Scientist: An arginine sits on a loop of this site, near a helix with a hydrophobic patch. The target is a Burkholderiaceae phage portal protein: MSAHAYIQWADVPQQLIDTSRQHVDEITEAQIVAFDGCPISGQLFQGSAEYVPHPADIKSLQVEYSFPRAVELRHALVDWFWYHGIHFMVVM

The starting binder is a nanobody, numbered sequentially along its chain: EVQLVESGGGLVQAGGSLRLFCAASGFTFSDSDMAWLRQAPGKRREWVATISSNGFPFYADSVKDRFTISRDNAKNTVSLQMNSLKPEDTAIYFCARGLVLGDVEDDENYAYWGQGTQVTVSS

This is the structural model for those sequences.
Amino acid sequence: MSAHAYIQWADVPQQLIDTSRQHVDEITEAQIVAFDGCPISGQLFQGSAEYVPHPADIKSLQVEYSFPRAVELRHALVDWFWYHGIHFMVVM
Amino acid sequence: EVQLVESGGGLVQAGGSLRLFCAASGFTFSDSDMAWLRQAPGKRREWVATISSNGFPFYADSVKDRFTISRDNAKNTVSLQMNSLKPEDTAIYFCARGLVLGDVEDDENYAYWGQGTQVTVSS
Repeated sequence: MSAHAYIQWADVPQQLIDTSRQHVDEITEAQIVAFDGCPISGQLFQGSAEYVPHPADIKSLQVEYSFPRAVELRHALVDWFWYHGIHFMVVM
Repeated sequence: EVQLVESGGGLVQAGGSLRLFCAASGFTFSDSDMAWLRQAPGKRREWVATISSNGFPFYADSVKDRFTISRDNAKNTVSLQMNSLKPEDTAIYFCARGLVLGDVEDDENYAYWGQGTQVTVSS
């Protein structure tokens, strides 16, 4: 059973957005975003009510990450969010 | 056409070391998460280690601190350095390309598999 972490595109500092790398995955066709210094890539998508903290965010662009079970990777991802002041929500 | 070709397996005494290699072609390697999985006789395939497209490694608890996964994007290769080998590490080791956003510990979240390389650790 996988957990996921979600961040709002609007919460990502503009410098990270400007240097981000995006592509469409050749297998899943997901839109993938990789931010400088982030240990893993995430999926860029239009948020749904089930994954937003407030109803006003229902149409917000979000980035979904697989929230790893491996503790060292999980900590690295969370540390990256905190270092940049990015709020995140974990859904299990 | 996607190809994953593993090499470097062999017979080694317990406590020894071995380095596995995986040569990849037919997909955008630098955008892909890559992994090693293994299958011992009569057992389910088990996740061993993954290295993300950004180069961040993570490991199954059973191999943590003994194995090191690495990648070379210029050569399209993944390697697995295996130290302090135990008889329980005996298995066919497979290189695999991950599906984006799958849980790295679940083997159903990996696409494209090589044919595997046998590692045998004698006591």

Colleague: Every structure and binding effect we discuss is inferred by computation rather than measured.

Scientist: What's the binding verdict on D31->F with V100->P?

Colleague: Indifferent: no real change is predicted. In CDR1, F31 extends beyond target H23 to R21, Q22 and I32, while in CDR3, P100 trades target I32 for A30. Binder E105 loses its salt bridge to target R69, so gains and losses may cancel. The starting design stays.

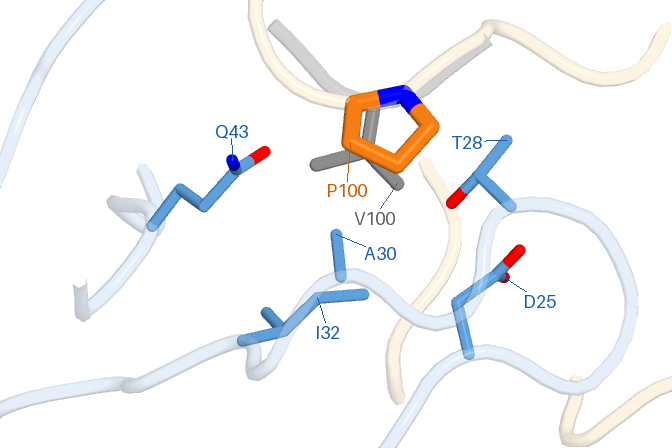
V100->P near target A30 and I32, with the old side chain gray, the new one orange and target residues blue. These views use one predicted model apiece and draw its polar contacts as dashes; the description keeps to bonds found in a majority of the models.

Scientist: Rate D31->S with V100->H as positive, negative or null for affinity.

Colleague: Negative, by prediction. S31 still meets target H23, but H100 leaves I32 for Q43, which binder L101 stops touching. Binder G102 also loses its backbone hydrogen bond to target S66. Histidine may unsettle this loop.

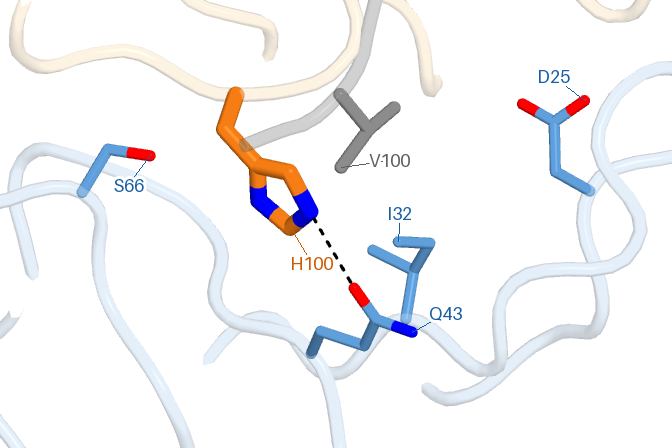
V100->H near target I32 and Q43.

Scientist: Can D31->N with G102->S be regarded as beneficial?

Colleague: Yes, predicted binding improves greatly, making this the best design so far. N31 stays against target H23, S102 gives up the bond to target S66, and binder N54 gains a hydrogen bond to the target's I40 backbone. These contacts hardly explain such a gain.

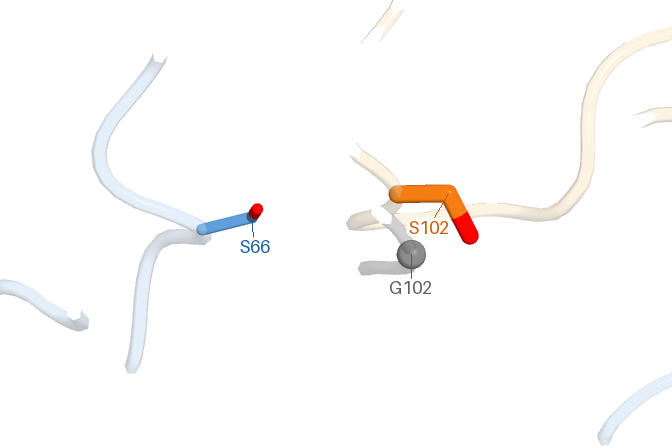
G102->S beside target S66.

Scientist: Does F27->S with D103->W sacrifice binding strength?

Colleague: Yes, modelled strength falls. S27 hydrogen-bonds to target E26, but tryptophan cannot keep the salt bridge to target R69. The binder shifts, and CDR2 loses hydrogen bonds to the target backbone from C38 to I40.

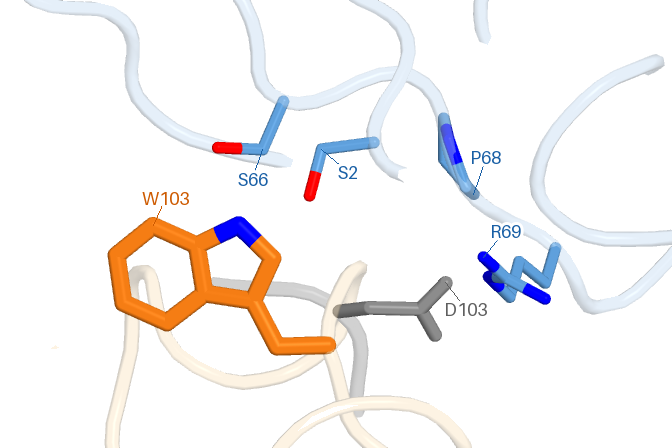
D103->W near target S66 and R69.

Scientist: Tell me what F56->Y with F58->M does to affinity.

Colleague: It lowers predicted affinity. In CDR2, Y56 leaves target G37 and C38 for the helix at L73 and A76, hydrogen-bonding to E72's backbone. M58 trades target E72 for A70. Nothing there clearly explains the decline.

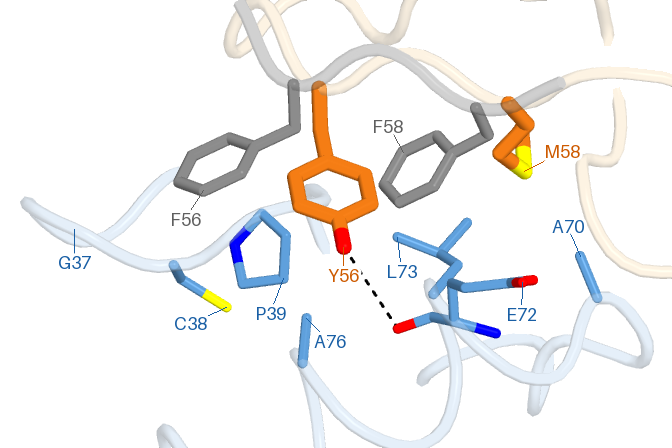
F56->Y and F58->M near target P39, E72 and L73.

Scientist: What's the verdict on F27->R with R97->S?

Colleague: Unfavorable: much weaker binding is expected. R27 forms a salt bridge with target E26, but short S97 loses both the bridge to target D25 and the packing against I27. Binder T28 also loses its hydrogen bonds to E26. The new charge pair apparently cannot compensate.

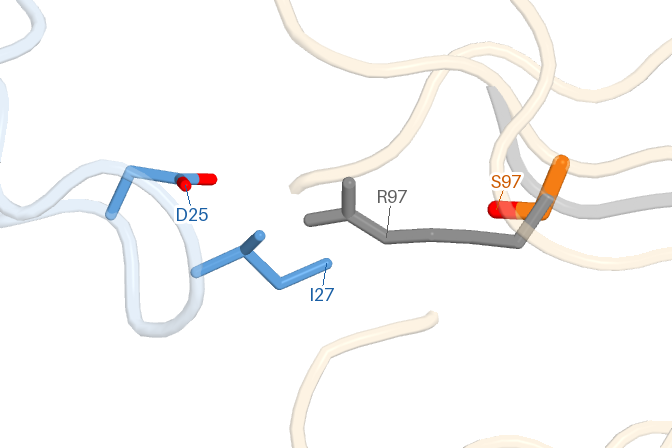
R97->S near target D25 and I27.

Scientist: How would you rate R97->M with L101->H?

Colleague: Null, most likely, in the predictions. M97 loses the bridge to target D25, while H101 keeps target Q43 and adds hydrogen bonds to E64. One mutation may offset the other, and neither is carried forward.

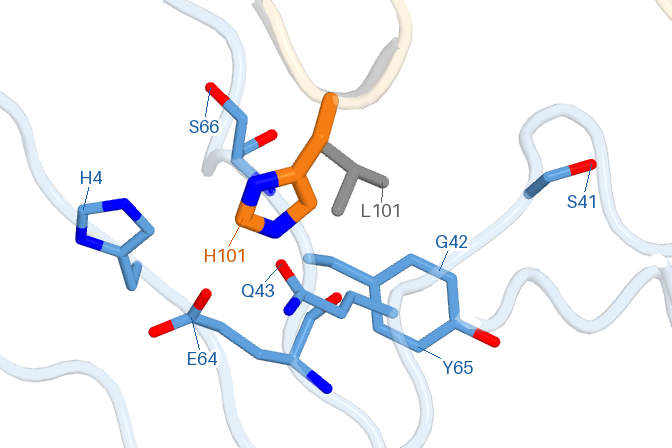
L101->H near target Q43 and E64.

Scientist: Is S52->Y with N54->S beneficial for engaging the target?

Colleague: Yes, computed binding improves, and this variant becomes the best design so far. Y52 exchanges a hydrogen bond to the target's P39 backbone for packing against I40 and L73. S54 takes over bonding to P39, dropping asparagine's bonds to target C38, I40 and S41. The pair plausibly covers hydrophobic surface while keeping a polar anchor.

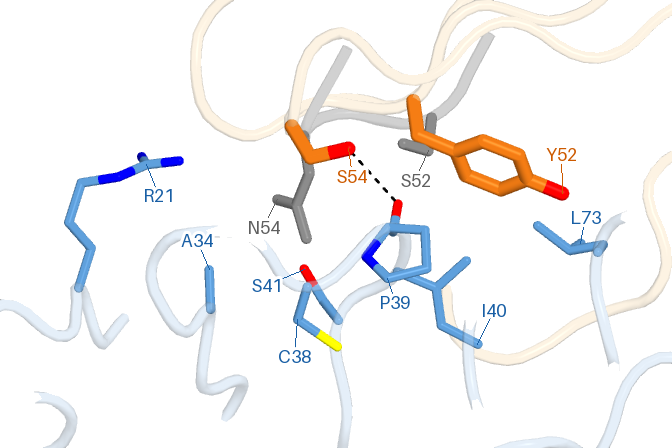
S52->Y and N54->S near target P39, I40 and L73.

Scientist: Does R97->L with D103->R cost binding strength?

Colleague: Yes, predicted strength drops. L97 loses the salt bridge to target D25, and R103 puts a positive charge beside target R69, where aspartate paired with it. Repulsion probably adds to the loss, despite R103's hydrogen bond to the target's F67 backbone.

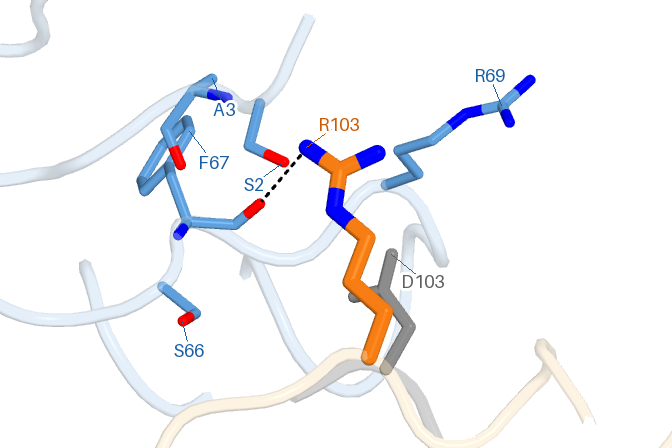
D103->R near target F67 and R69.

Scientist: What does F56->I with S102->Y do to affinity?

Colleague: It sharply lowers modelled affinity. F56 spans target P39, L73 and A76, whereas I56 reaches only P39. Y102, like serine, just grazes target S66. Losing the ring between the target's loop and helix is the likelier cause.

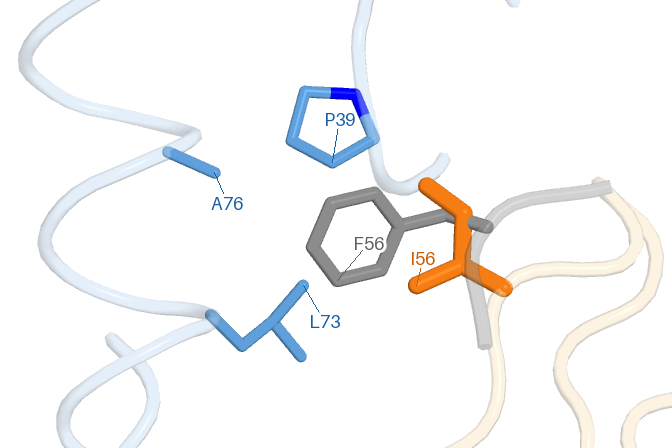
F56->I near target P39, L73 and A76.

Scientist: Your verdict on L99->W with Y112->I?

Colleague: Unfavorable: far weaker predicted binding. Both original CDR3 residues rest against target I27. I112 stays there, but W99 moves to target T28, and binder V100 loses contact with target D25 and T28. The bulky indole may crowd its neighbor.

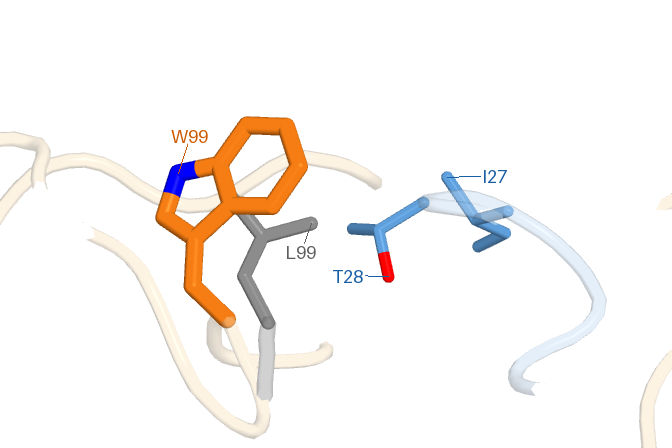
L99->W near target I27 and T28.

Scientist: Is Y52->R with S53->G positive, negative or null?

Colleague: Strongly negative for expected affinity. Y52 lies against target I40 and L73, and S53 brushes target S41, but the variant cannot be placed reliably, so its contacts are unknown. A charge may suit that hydrophobic patch poorly, and glycine may loosen the loop.

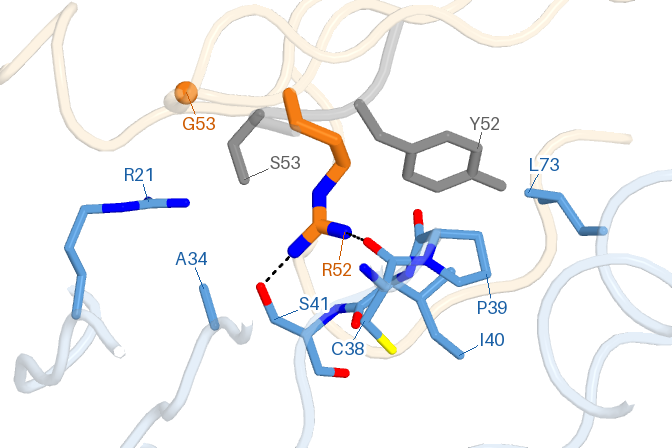
Y52->R and S53->G with target I40, S41 and L73.

Scientist: Can N31->G with L101->N be called beneficial?

Colleague: No, it is predicted to be very detrimental. G31 nearly loses target H23. N101 leaves target I32, G42 and Q43 to hydrogen-bond with E64 and S66. Polar groups must shed water to pair, so those bonds may not repay the lost packing.

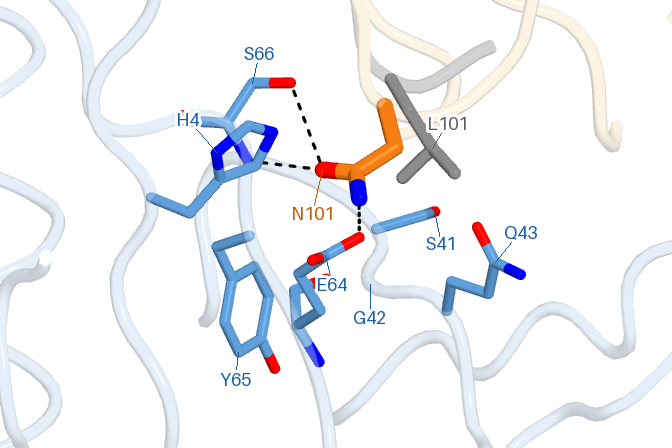
L101->N near target Q43, E64 and S66.

Scientist: Does R97->K with A111->L sacrifice strength?

Colleague: Yes, a great deal, as modelled. K97 keeps the charge but loses the bridge to target D25 and only skims I27, while L111 finds no lasting partner. Arginine's reach and flat, forked tip may matter beyond its charge.

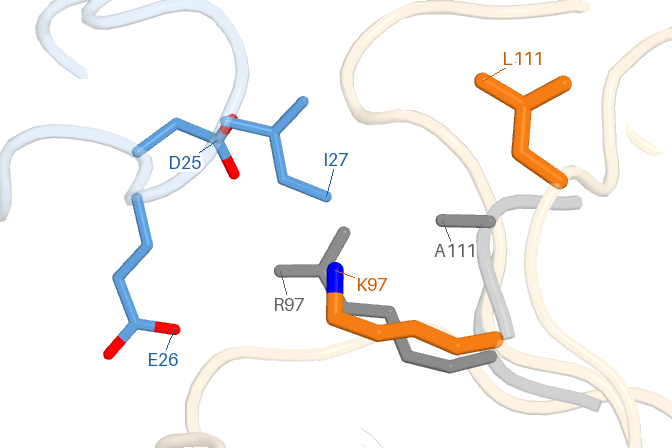
R97->K and A111->L near target D25 and I27.

Scientist: Tell me how F58->T with V104->L affects affinity.

Colleague: It raises predicted affinity, giving a new best design so far. T58 touches target L73 instead of A70 and E72, and position 104 still makes no stable contact. Binder F56 gains target E72, and binder E105 hydrogen-bonds to the target's A70 backbone. The smaller threonine may let them settle, though neither mutation is tested alone.

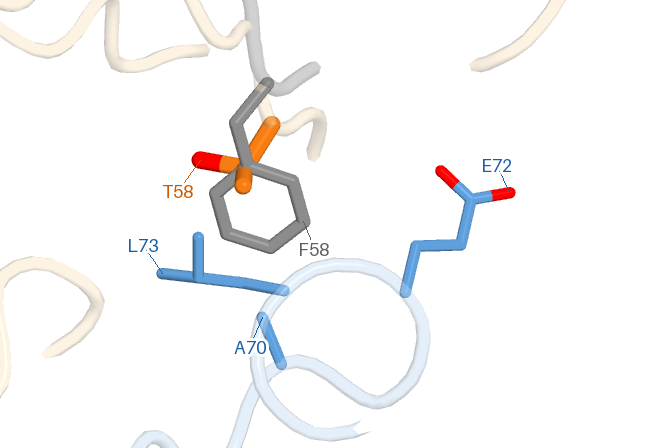
F58->T near target A70, E72 and L73.

Scientist: What's the verdict on F56->L with D103->I?

Colleague: Unfavorable: computed binding is far weaker. L56 keeps target L73 but loses P39, E72 and A76. I103 touches target R69 without a salt bridge. Binder D106 forms one instead, apparently without making up for the losses.

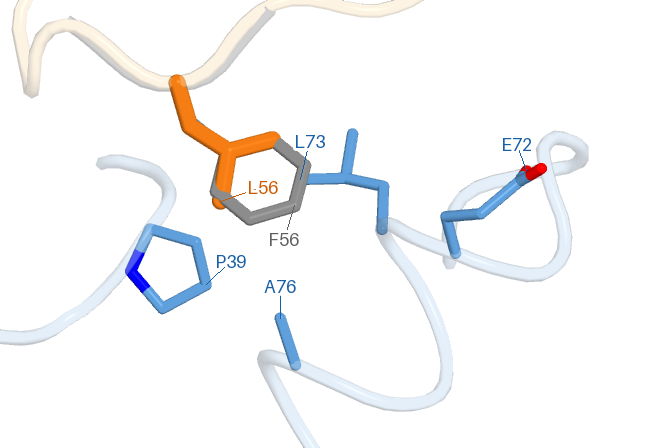
F56->L near target P39, E72, L73 and A76.

Scientist: Rate F27->G with S54->I.

Colleague: Strongly negative, the predictions suggest. I54 meets target I40 but forfeits the hydrogen bond to P39. G27 still only brushes target E26, yet binder R97 loses target D25 and I27. Perhaps F27 supports the binder's loops from within.

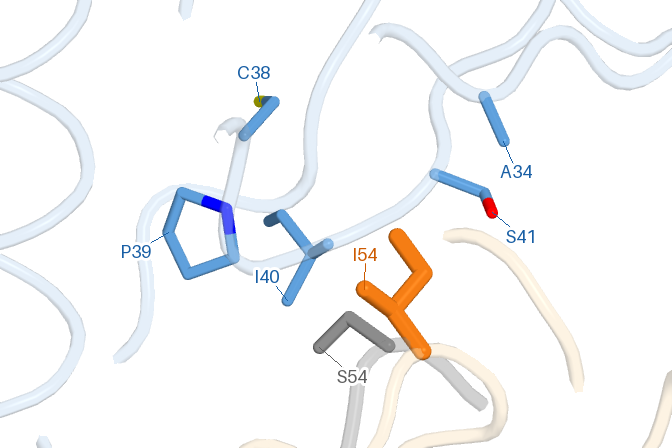
S54->I near target P39 and I40.

Scientist: Does Y52->S with F56->Y benefit engagement?

Colleague: No, predicted binding suffers badly. S52 loses target I40 and L73, and Y56 leaves the helix, touching target G37 and P39. The binder shifts, breaking its S54 bond to P39 and its framework K64 salt bridge to target E72. The two replaced residues may together hold CDR2 in place.

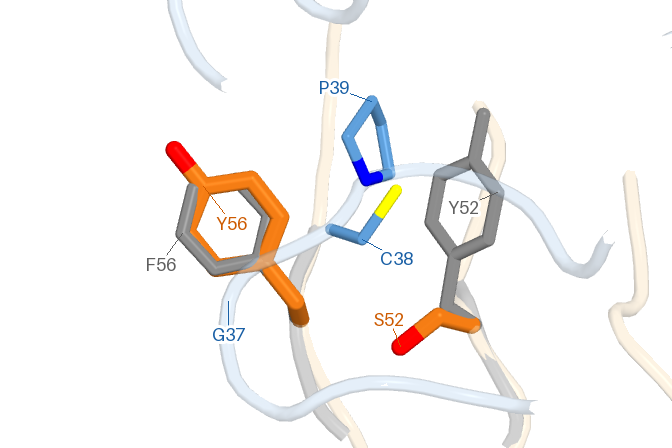
Y52->S and F56->Y near target G37, C38 and P39, with the old binder laid onto the new pose.

Scientist: Which design is best overall?

Colleague: The one carrying D31->N, S52->Y, N54->S, F58->T, G102->S and V104->L. It has a confidently modelled interface and is predicted to bind far better than the start: EVQLVESGGGLVQAGGSLRLFCAASGFTFSNSDMAWLRQAPGKRREWVATIYSSGFPTYADSVKDRFTISRDNAKNTVSLQMNSLKPEDTAIYFCARGLVLSDLEDDENYAYWGQGTQVTVSS

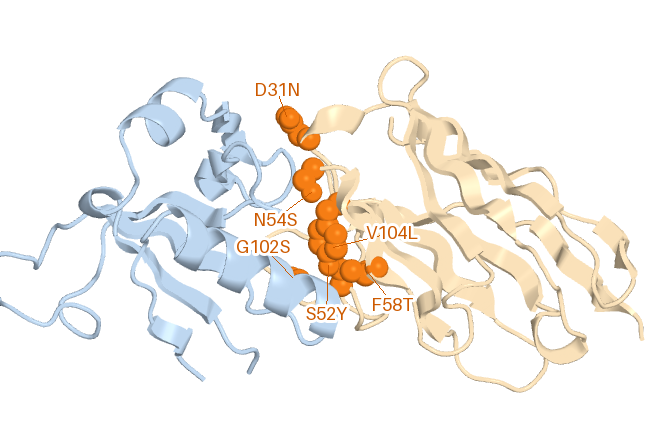
The final complex, with the target pale blue, the binder pale orange and side chains that differ from the start as orange spheres.

Scientist: So what does this target want from a binder?

Colleague: The mutations come in pairs, so individual roles are inferred. In CDR2, the predictions favor aromatic Y52 and F56 across target P39, I40, L73 and A76, with small S54 bonding to the target backbone and compact T58 alongside. In CDR1, they favor T28 hydrogen-bonding to target E26 and neutral N31 against target H23.

In CDR3, they favor arginine at 97 facing target D25 and an acid at 103 facing target R69. Hydrophobic L99, V100 and Y112 cover the surface around target I27 and I32, while L101 rests on target G42 and Q43, where histidine may also serve.

They argue against aliphatic replacements at binder position 56, positive charge at 52 or 103, and extra bulk at 54 or 99. Trading established packing or a salt bridge for new hydrogen bonds is no dependable route to better predicted binding.